# Reshaping a minibinder against an MPN domain

The surface this binder covers, on an MPN domain-containing protein from Bacillota, is formed mainly by two helices and their adjoining loops. It mixes exposed hydrophobic side chains with charged ones, most of them positive. Every structure and binding effect described here is computed; nothing has been measured.

Target sequence: MPEDAVKFFSYLALLDQEHFDTVFLNTKNEVLGKKNIFKGSLDACVAHPREIFKEAFRMSAASIICAHNHPSGDPHPSKEDIIVGKRLHEVGRLMGVELLDFIVIGHNGRYFSFKEKEIFERRM

Starting design: SKLERVARKFEKLAQRVVRIVKRLKRRANNSDLSEAKKAKIRAKADEKADQILDKILEGLDAILNLPPTEAKRRAERTFQRARRIMRMIFAGL

The 93-residue binder meets this surface with its second and third helices. Each trial modifies the best design so far and is compared with it.

## Trial 1: p.Glu58Gln and p.Leu64Glu

Binder Glu58 forms a salt bridge with target Arg50, while Leu64 rests against target Glu90, Val91 and Leu94. The predicted effect on binding is a large reduction, and the pair is discarded. No reliable pose emerges. Losing a salt bridge could hurt, as could placing an acid beside target Glu90.

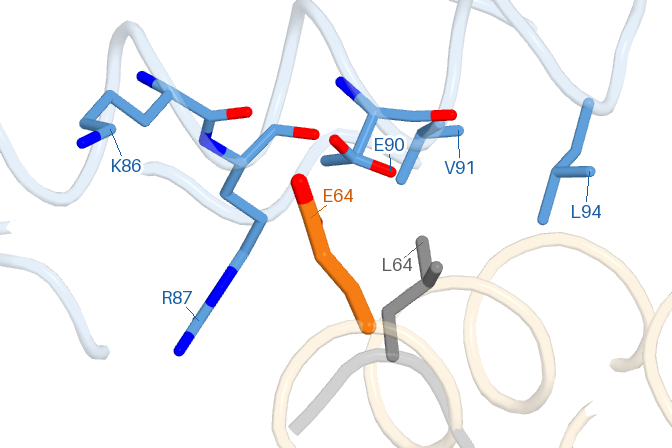
p.Leu64Glu laid onto the earlier pose near target Glu90, Val91 and Leu94, with the old side chain gray, the new one orange and target residues blue. Each close-up shows one of several predicted models, with close polar atoms joined by dashes; the text follows the consensus of the predictions, so the two can differ.

## Trial 2: p.Pro68Asp

Binder Pro68 sits in a loop without lasting target contact. Introducing aspartate leaves predicted affinity about the same, so proline stays. Asp68 finds no steady partner either, which probably explains the indifference.

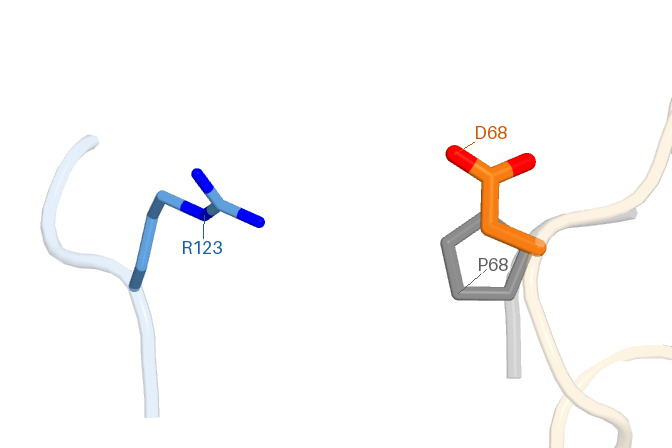
p.Pro68Asp with target Arg123.

## Trial 3: p.Arg83Thr and p.Arg87Pro

On the binder's third helix, Arg83 touches target Met95 and Gly96. Binder Arg87 lies against target Phe57 and hydrogen-bonds to the backbone of Ala61 and Gly96. Once both are replaced, the modelled interaction is roughly preserved, and neither change is kept. Both new residues lose touch, but the pose shifts, bringing binder Ala7, Glu11 and Ala14 onto the target, perhaps in compensation.

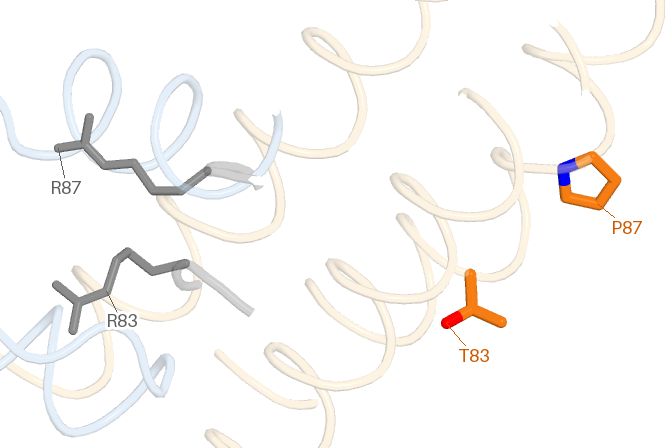
p.Arg83Thr and p.Arg87Pro, with the old binder laid onto the new pose and no target residue close enough to draw.

## Trial 4: p.Asp61Leu

Binder Asp61 makes a salt bridge with target Arg87. With leucine here, the binder is expected to hold about as firmly, and aspartate remains. Leu61 leans on target Pro49, so new packing may offset the lost charge pair.

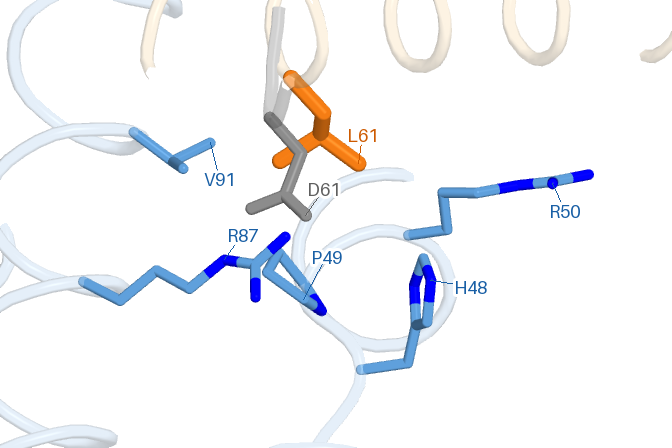
p.Asp61Leu near target Pro49 and Arg87.

## Trial 5: p.Leu53Val and p.Leu60Glu

Binder Leu53 contacts target Lys54 and Phe57, and Leu60 covers target Leu94 and Met95. Predicted affinity goes down, and both leucines stay. The variant has no dependable pose. A charge facing hydrophobic side chains is a plausible cause, though the shorter valine may contribute.

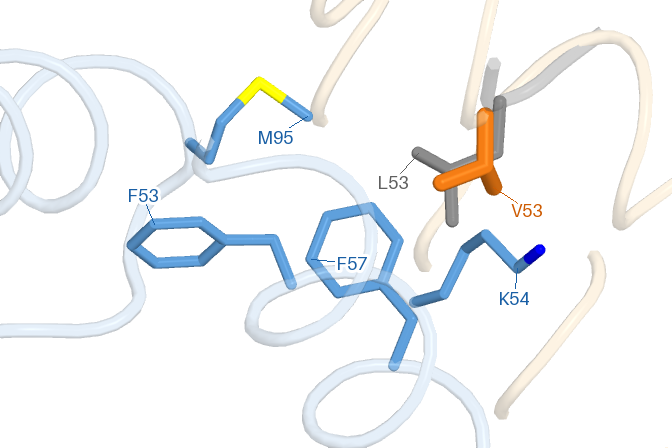
p.Leu53Val laid onto the earlier pose near target Lys54 and Phe57.

## Trial 6: p.Leu60Ile and p.Arg83Gly

Binder Leu60 and Arg83 both touch target Met95, with Leu60 also reaching Leu94 and Arg83 reaching Gly96. The computed effect is a large improvement, and both replacements carry forward. Ile60 keeps leucine's partners, Gly83 only grazes the target, and binder Met86 now reaches target Met95. Removing a long, charged side chain may let the hydrophobic surfaces settle together, but isoleucine's shape could matter too.

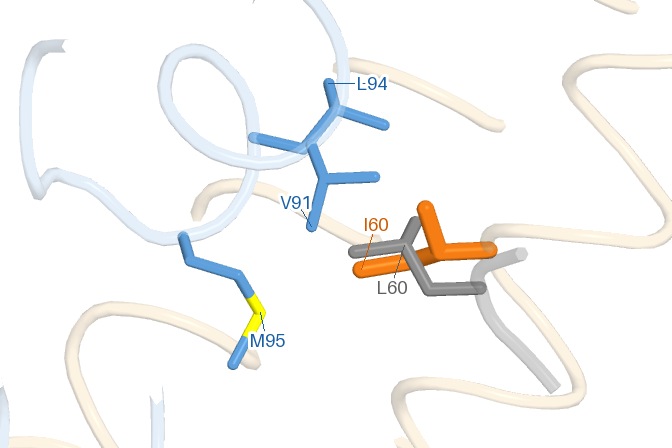
p.Leu60Ile beside target Val91, Leu94 and Met95.

## Trial 7: p.Asp50Ser

Binder Asp50 now forms salt bridges with target Lys54 and Arg58. Introducing serine raises predicted affinity, giving a new best design so far. Ser50 hydrogen-bonds to target Lys54, which also gains a salt bridge from binder Asp46. A small polar group may be enough here when a neighbouring acid can balance the charge.

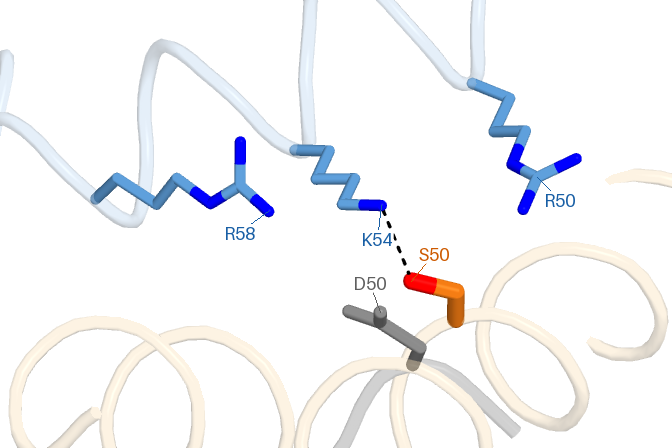
p.Asp50Ser with target Arg50, Lys54 and Arg58.

## Trial 8: p.Leu57Lys

Binder Leu57 nestles against target Pro49, Arg50 and Met95. Once it becomes lysine, the predicted interaction is undermined, so leucine stays. Lys57 keeps those neighbours and adds target His48, but its positive charge probably suits this partly hydrophobic, arginine-lined spot poorly.

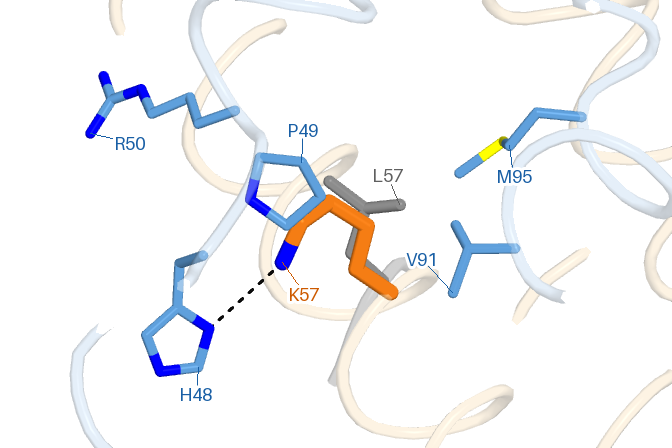
p.Leu57Lys among target His48, Pro49, Arg50 and Met95.

## Trial 9: p.Asp54Ser and p.Phe79Tyr

Binder Asp54 has a salt bridge to target Arg50, while Phe79 just brushes target Leu94. With both replacements, the binder holds more firmly in the model, and both are adopted. Ser54 hydrogen-bonds to target Arg50, binder Ser50 now rests against that arginine, and Tyr79 remains peripheral. A closer fit around the arginine may help, although neither replacement is tested alone.

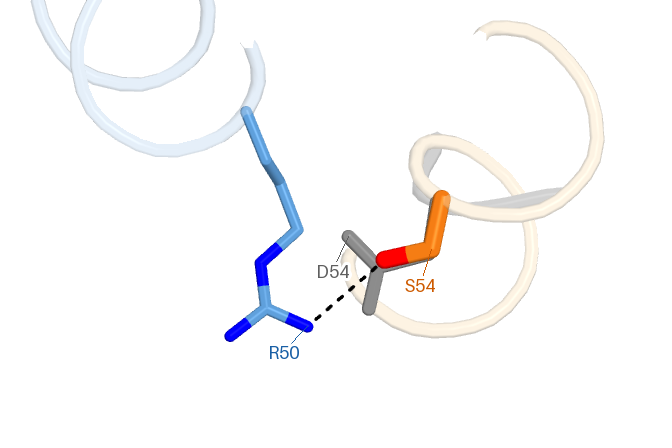
p.Asp54Ser with target Arg50.

## Trial 10: p.Leu53Met

Binder Leu53 now lies against target Arg50 and Lys54. Predicted affinity for the methionine variant stays about the same, and leucine is retained. Met53 extends to target Phe53, Phe57 and Met95 but leaves Lys54, suggesting that another flexible hydrophobic residue can fit without adding much.

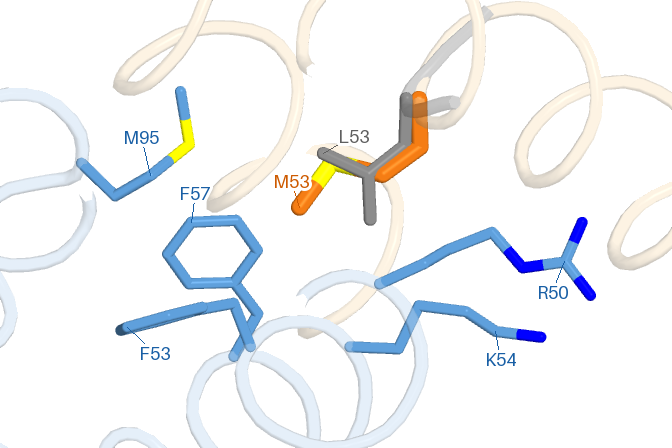
p.Leu53Met near target Arg50, Phe53, Phe57 and Met95.

## Trial 11: p.Phe90Tyr

Binder Phe90 sits against target Lys54, Phe57 and Arg58. The predicted effect of tyrosine is essentially neutral, and it is not adopted. Tyr90 touches the same residues, so the shared aromatic ring probably does the work.

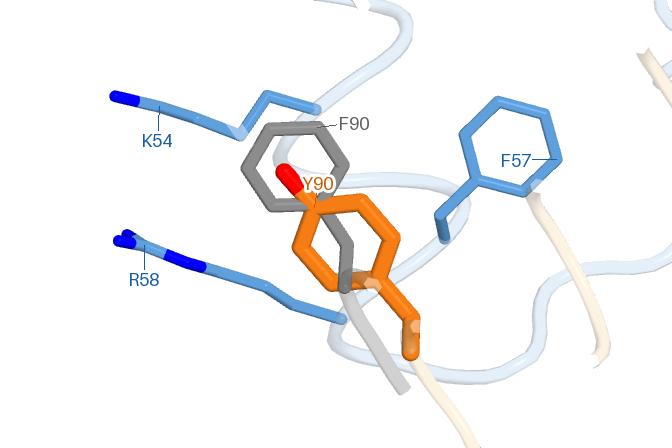
p.Phe90Tyr against target Lys54, Phe57 and Arg58.

## Trial 12: p.Ser54Gln and p.Leu64Val

Binder Ser54 hydrogen-bonds to target Arg50, and Leu64 touches target Glu90. Introducing glutamine and valine keeps computed affinity about level, and neither carries forward. Gln54 trades the hydrogen bond for packing on the same arginine, while Val64 still meets target Glu90. Both sites appear to allow some uncharged alternatives.

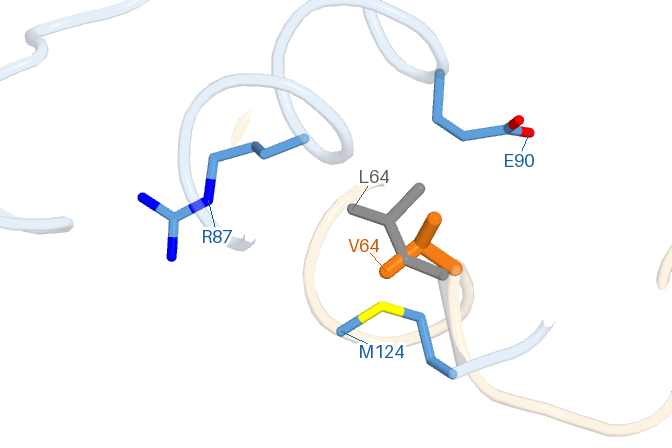
p.Leu64Val near target Arg87, Glu90 and Met124.

## Trial 13: p.Ser50Asp and p.Gly83Arg

Binder Ser50 contacts target Arg50 and Lys54, and Gly83 skims target Phe57 and Met95. Once both revert to their starting residues, the predicted interaction is severely undermined, and the pair is rejected. Asp50 pairs with target Arg58, Arg83 finds no steady partner, and the pose shifts, bringing binder Glu4, Ala7 and Glu11 into contact. Arginine's bulk may disturb the fit, but serine has already outperformed aspartate at position 50, so both could contribute.

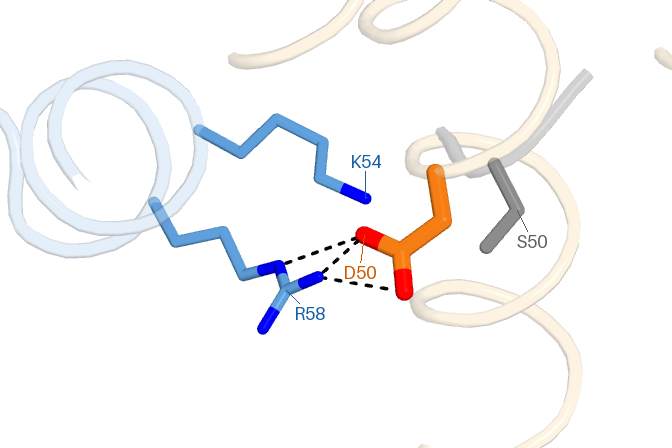
p.Ser50Asp near target Lys54 and Arg58, with the old binder laid onto the new pose.

## Trial 14: p.Leu53Glu and p.Ser54Phe

Binder Leu53 and Ser54 both meet target Arg50, with Leu53 also touching Lys54. With glutamate and phenylalanine, the binder is predicted to hold less firmly, and both are dropped. Glu53 hydrogen-bonds to the backbone of target Lys54 without forming a salt bridge, while Phe54 lies on target Arg50. A poorly compensated charge or the bulky ring could be responsible.

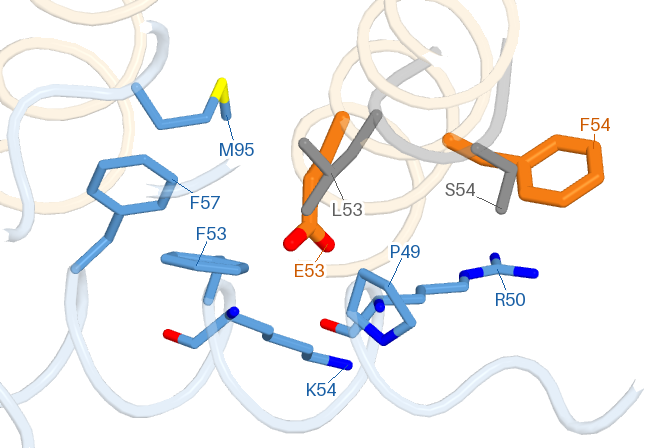
p.Leu53Glu and p.Ser54Phe near target Arg50, Phe53, Lys54 and Phe57.

## Trial 15: p.Arg87Val and p.Ala91Tyr

Binder Arg87 contacts target Phe57 and the backbone of Ala61 and Gly96, while Ala91 lightly touches target Phe57 and Ser60. Predicted affinity goes down, so neither replacement stays. Val87 keeps only target Phe57. Tyr91 spreads over target Phe57, Ser60 and Ala61, hydrogen-bonding to the latter's backbone. These additions do not explain the decline, though crowding or the lost arginine bonds might.

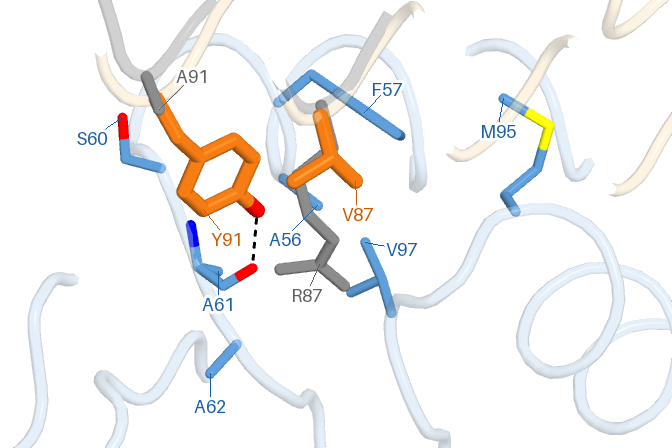
p.Arg87Val and p.Ala91Tyr near target Phe57, Ser60 and Ala61, with the old binder laid onto the new pose.

## Trial 16: p.Ser50Thr and p.Leu57Lys

Binder Ser50 meets target Arg50 and Lys54, and Leu57 rests on target Pro49 and Arg50. The computed effect on binding is a reduction, and the pair is set aside. Thr50 preserves serine's contacts, whereas Lys57 approaches the like charge of target Arg87. Lysine is the likelier cause, having also lowered predicted affinity alone.

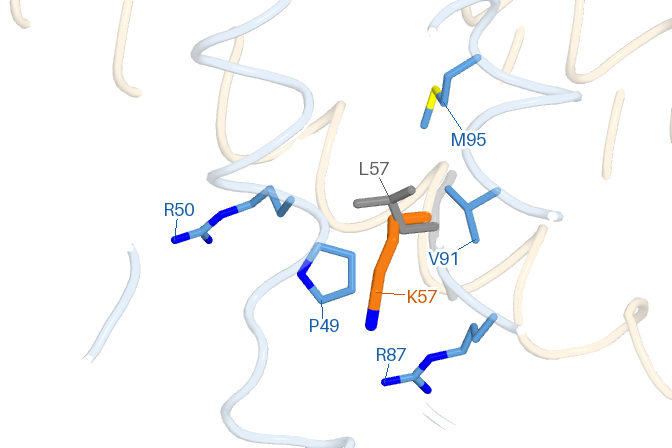
p.Leu57Lys near target Pro49, Arg50 and Arg87.

## Trial 17: p.Arg87Ala

Binder Arg87 lies on target Phe57 and hydrogen-bonds to the backbone of Ala61 and Gly96. Introducing alanine leaves predicted affinity about unchanged, and arginine remains. Ala87 touches only target Phe57, so the hydrogen bonds seem dispensable. That casts suspicion on Tyr91 in trial 15, without clearing valine.

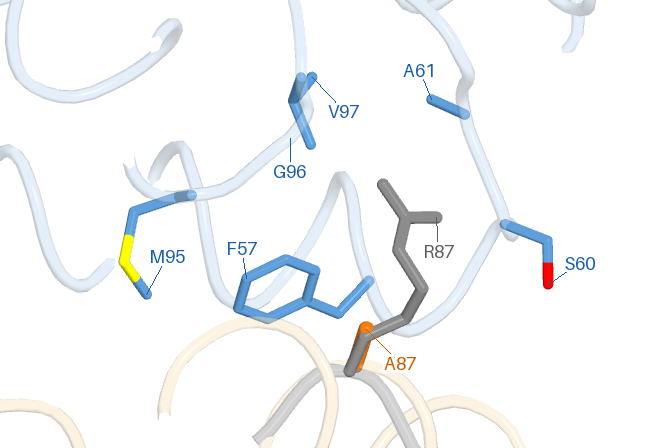
p.Arg87Ala near target Phe57, Ala61 and Gly96.

## The resulting design

The overall best comes from trial 9 and carries p.Asp50Ser, p.Asp54Ser, p.Leu60Ile, p.Phe79Tyr and p.Arg83Gly. It is predicted to bind far better than the start, with a confidently modelled interface.

Final design: SKLERVARKFEKLAQRVVRIVKRLKRRANNSDLSEAKKAKIRAKADEKASQILSKILEGIDAILNLPPTEAKRRAERTYQRAGRIMRMIFAGL

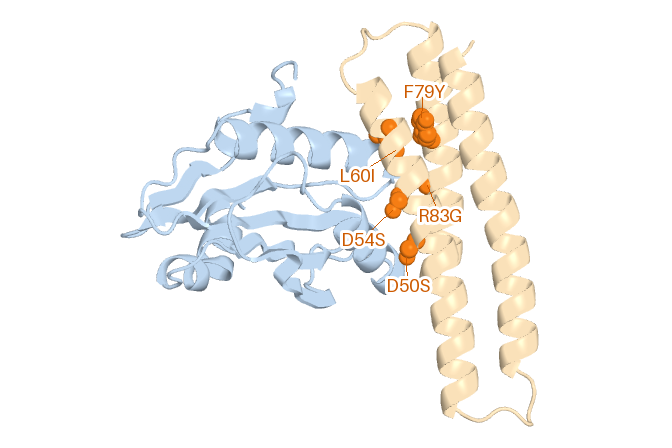
The final complex, with the target pale blue, the binder pale orange and side chains that differ from the start as orange spheres.

## What this target wants

The predictions favor hydrophobic cover for target Pro49, Phe57, Leu94 and Met95, supplied by binder Leu57, Met86, Phe90, Ile56 and Ile60. Binder position 53 accepts leucine or methionine, and position 90 phenylalanine or tyrosine. Isoleucine at 60 together with glycine at 83 gives the largest predicted gain.

Facing target Arg50 and Lys54, the models favor small polar residues: serine at binder position 50 and, alongside Tyr79, at 54. Binder Asp46, Asp61 and Glu76 provide salt bridges, although Asp61 is replaceable, as is binder Arg87.

The clearest thing to avoid is lysine at binder position 57. Glutamate at 53, 60 or 64, phenylalanine at 54, tyrosine at 91 and a return to arginine at 83 also accompany predicted losses, but only in paired replacements, so each is a more tentative warning.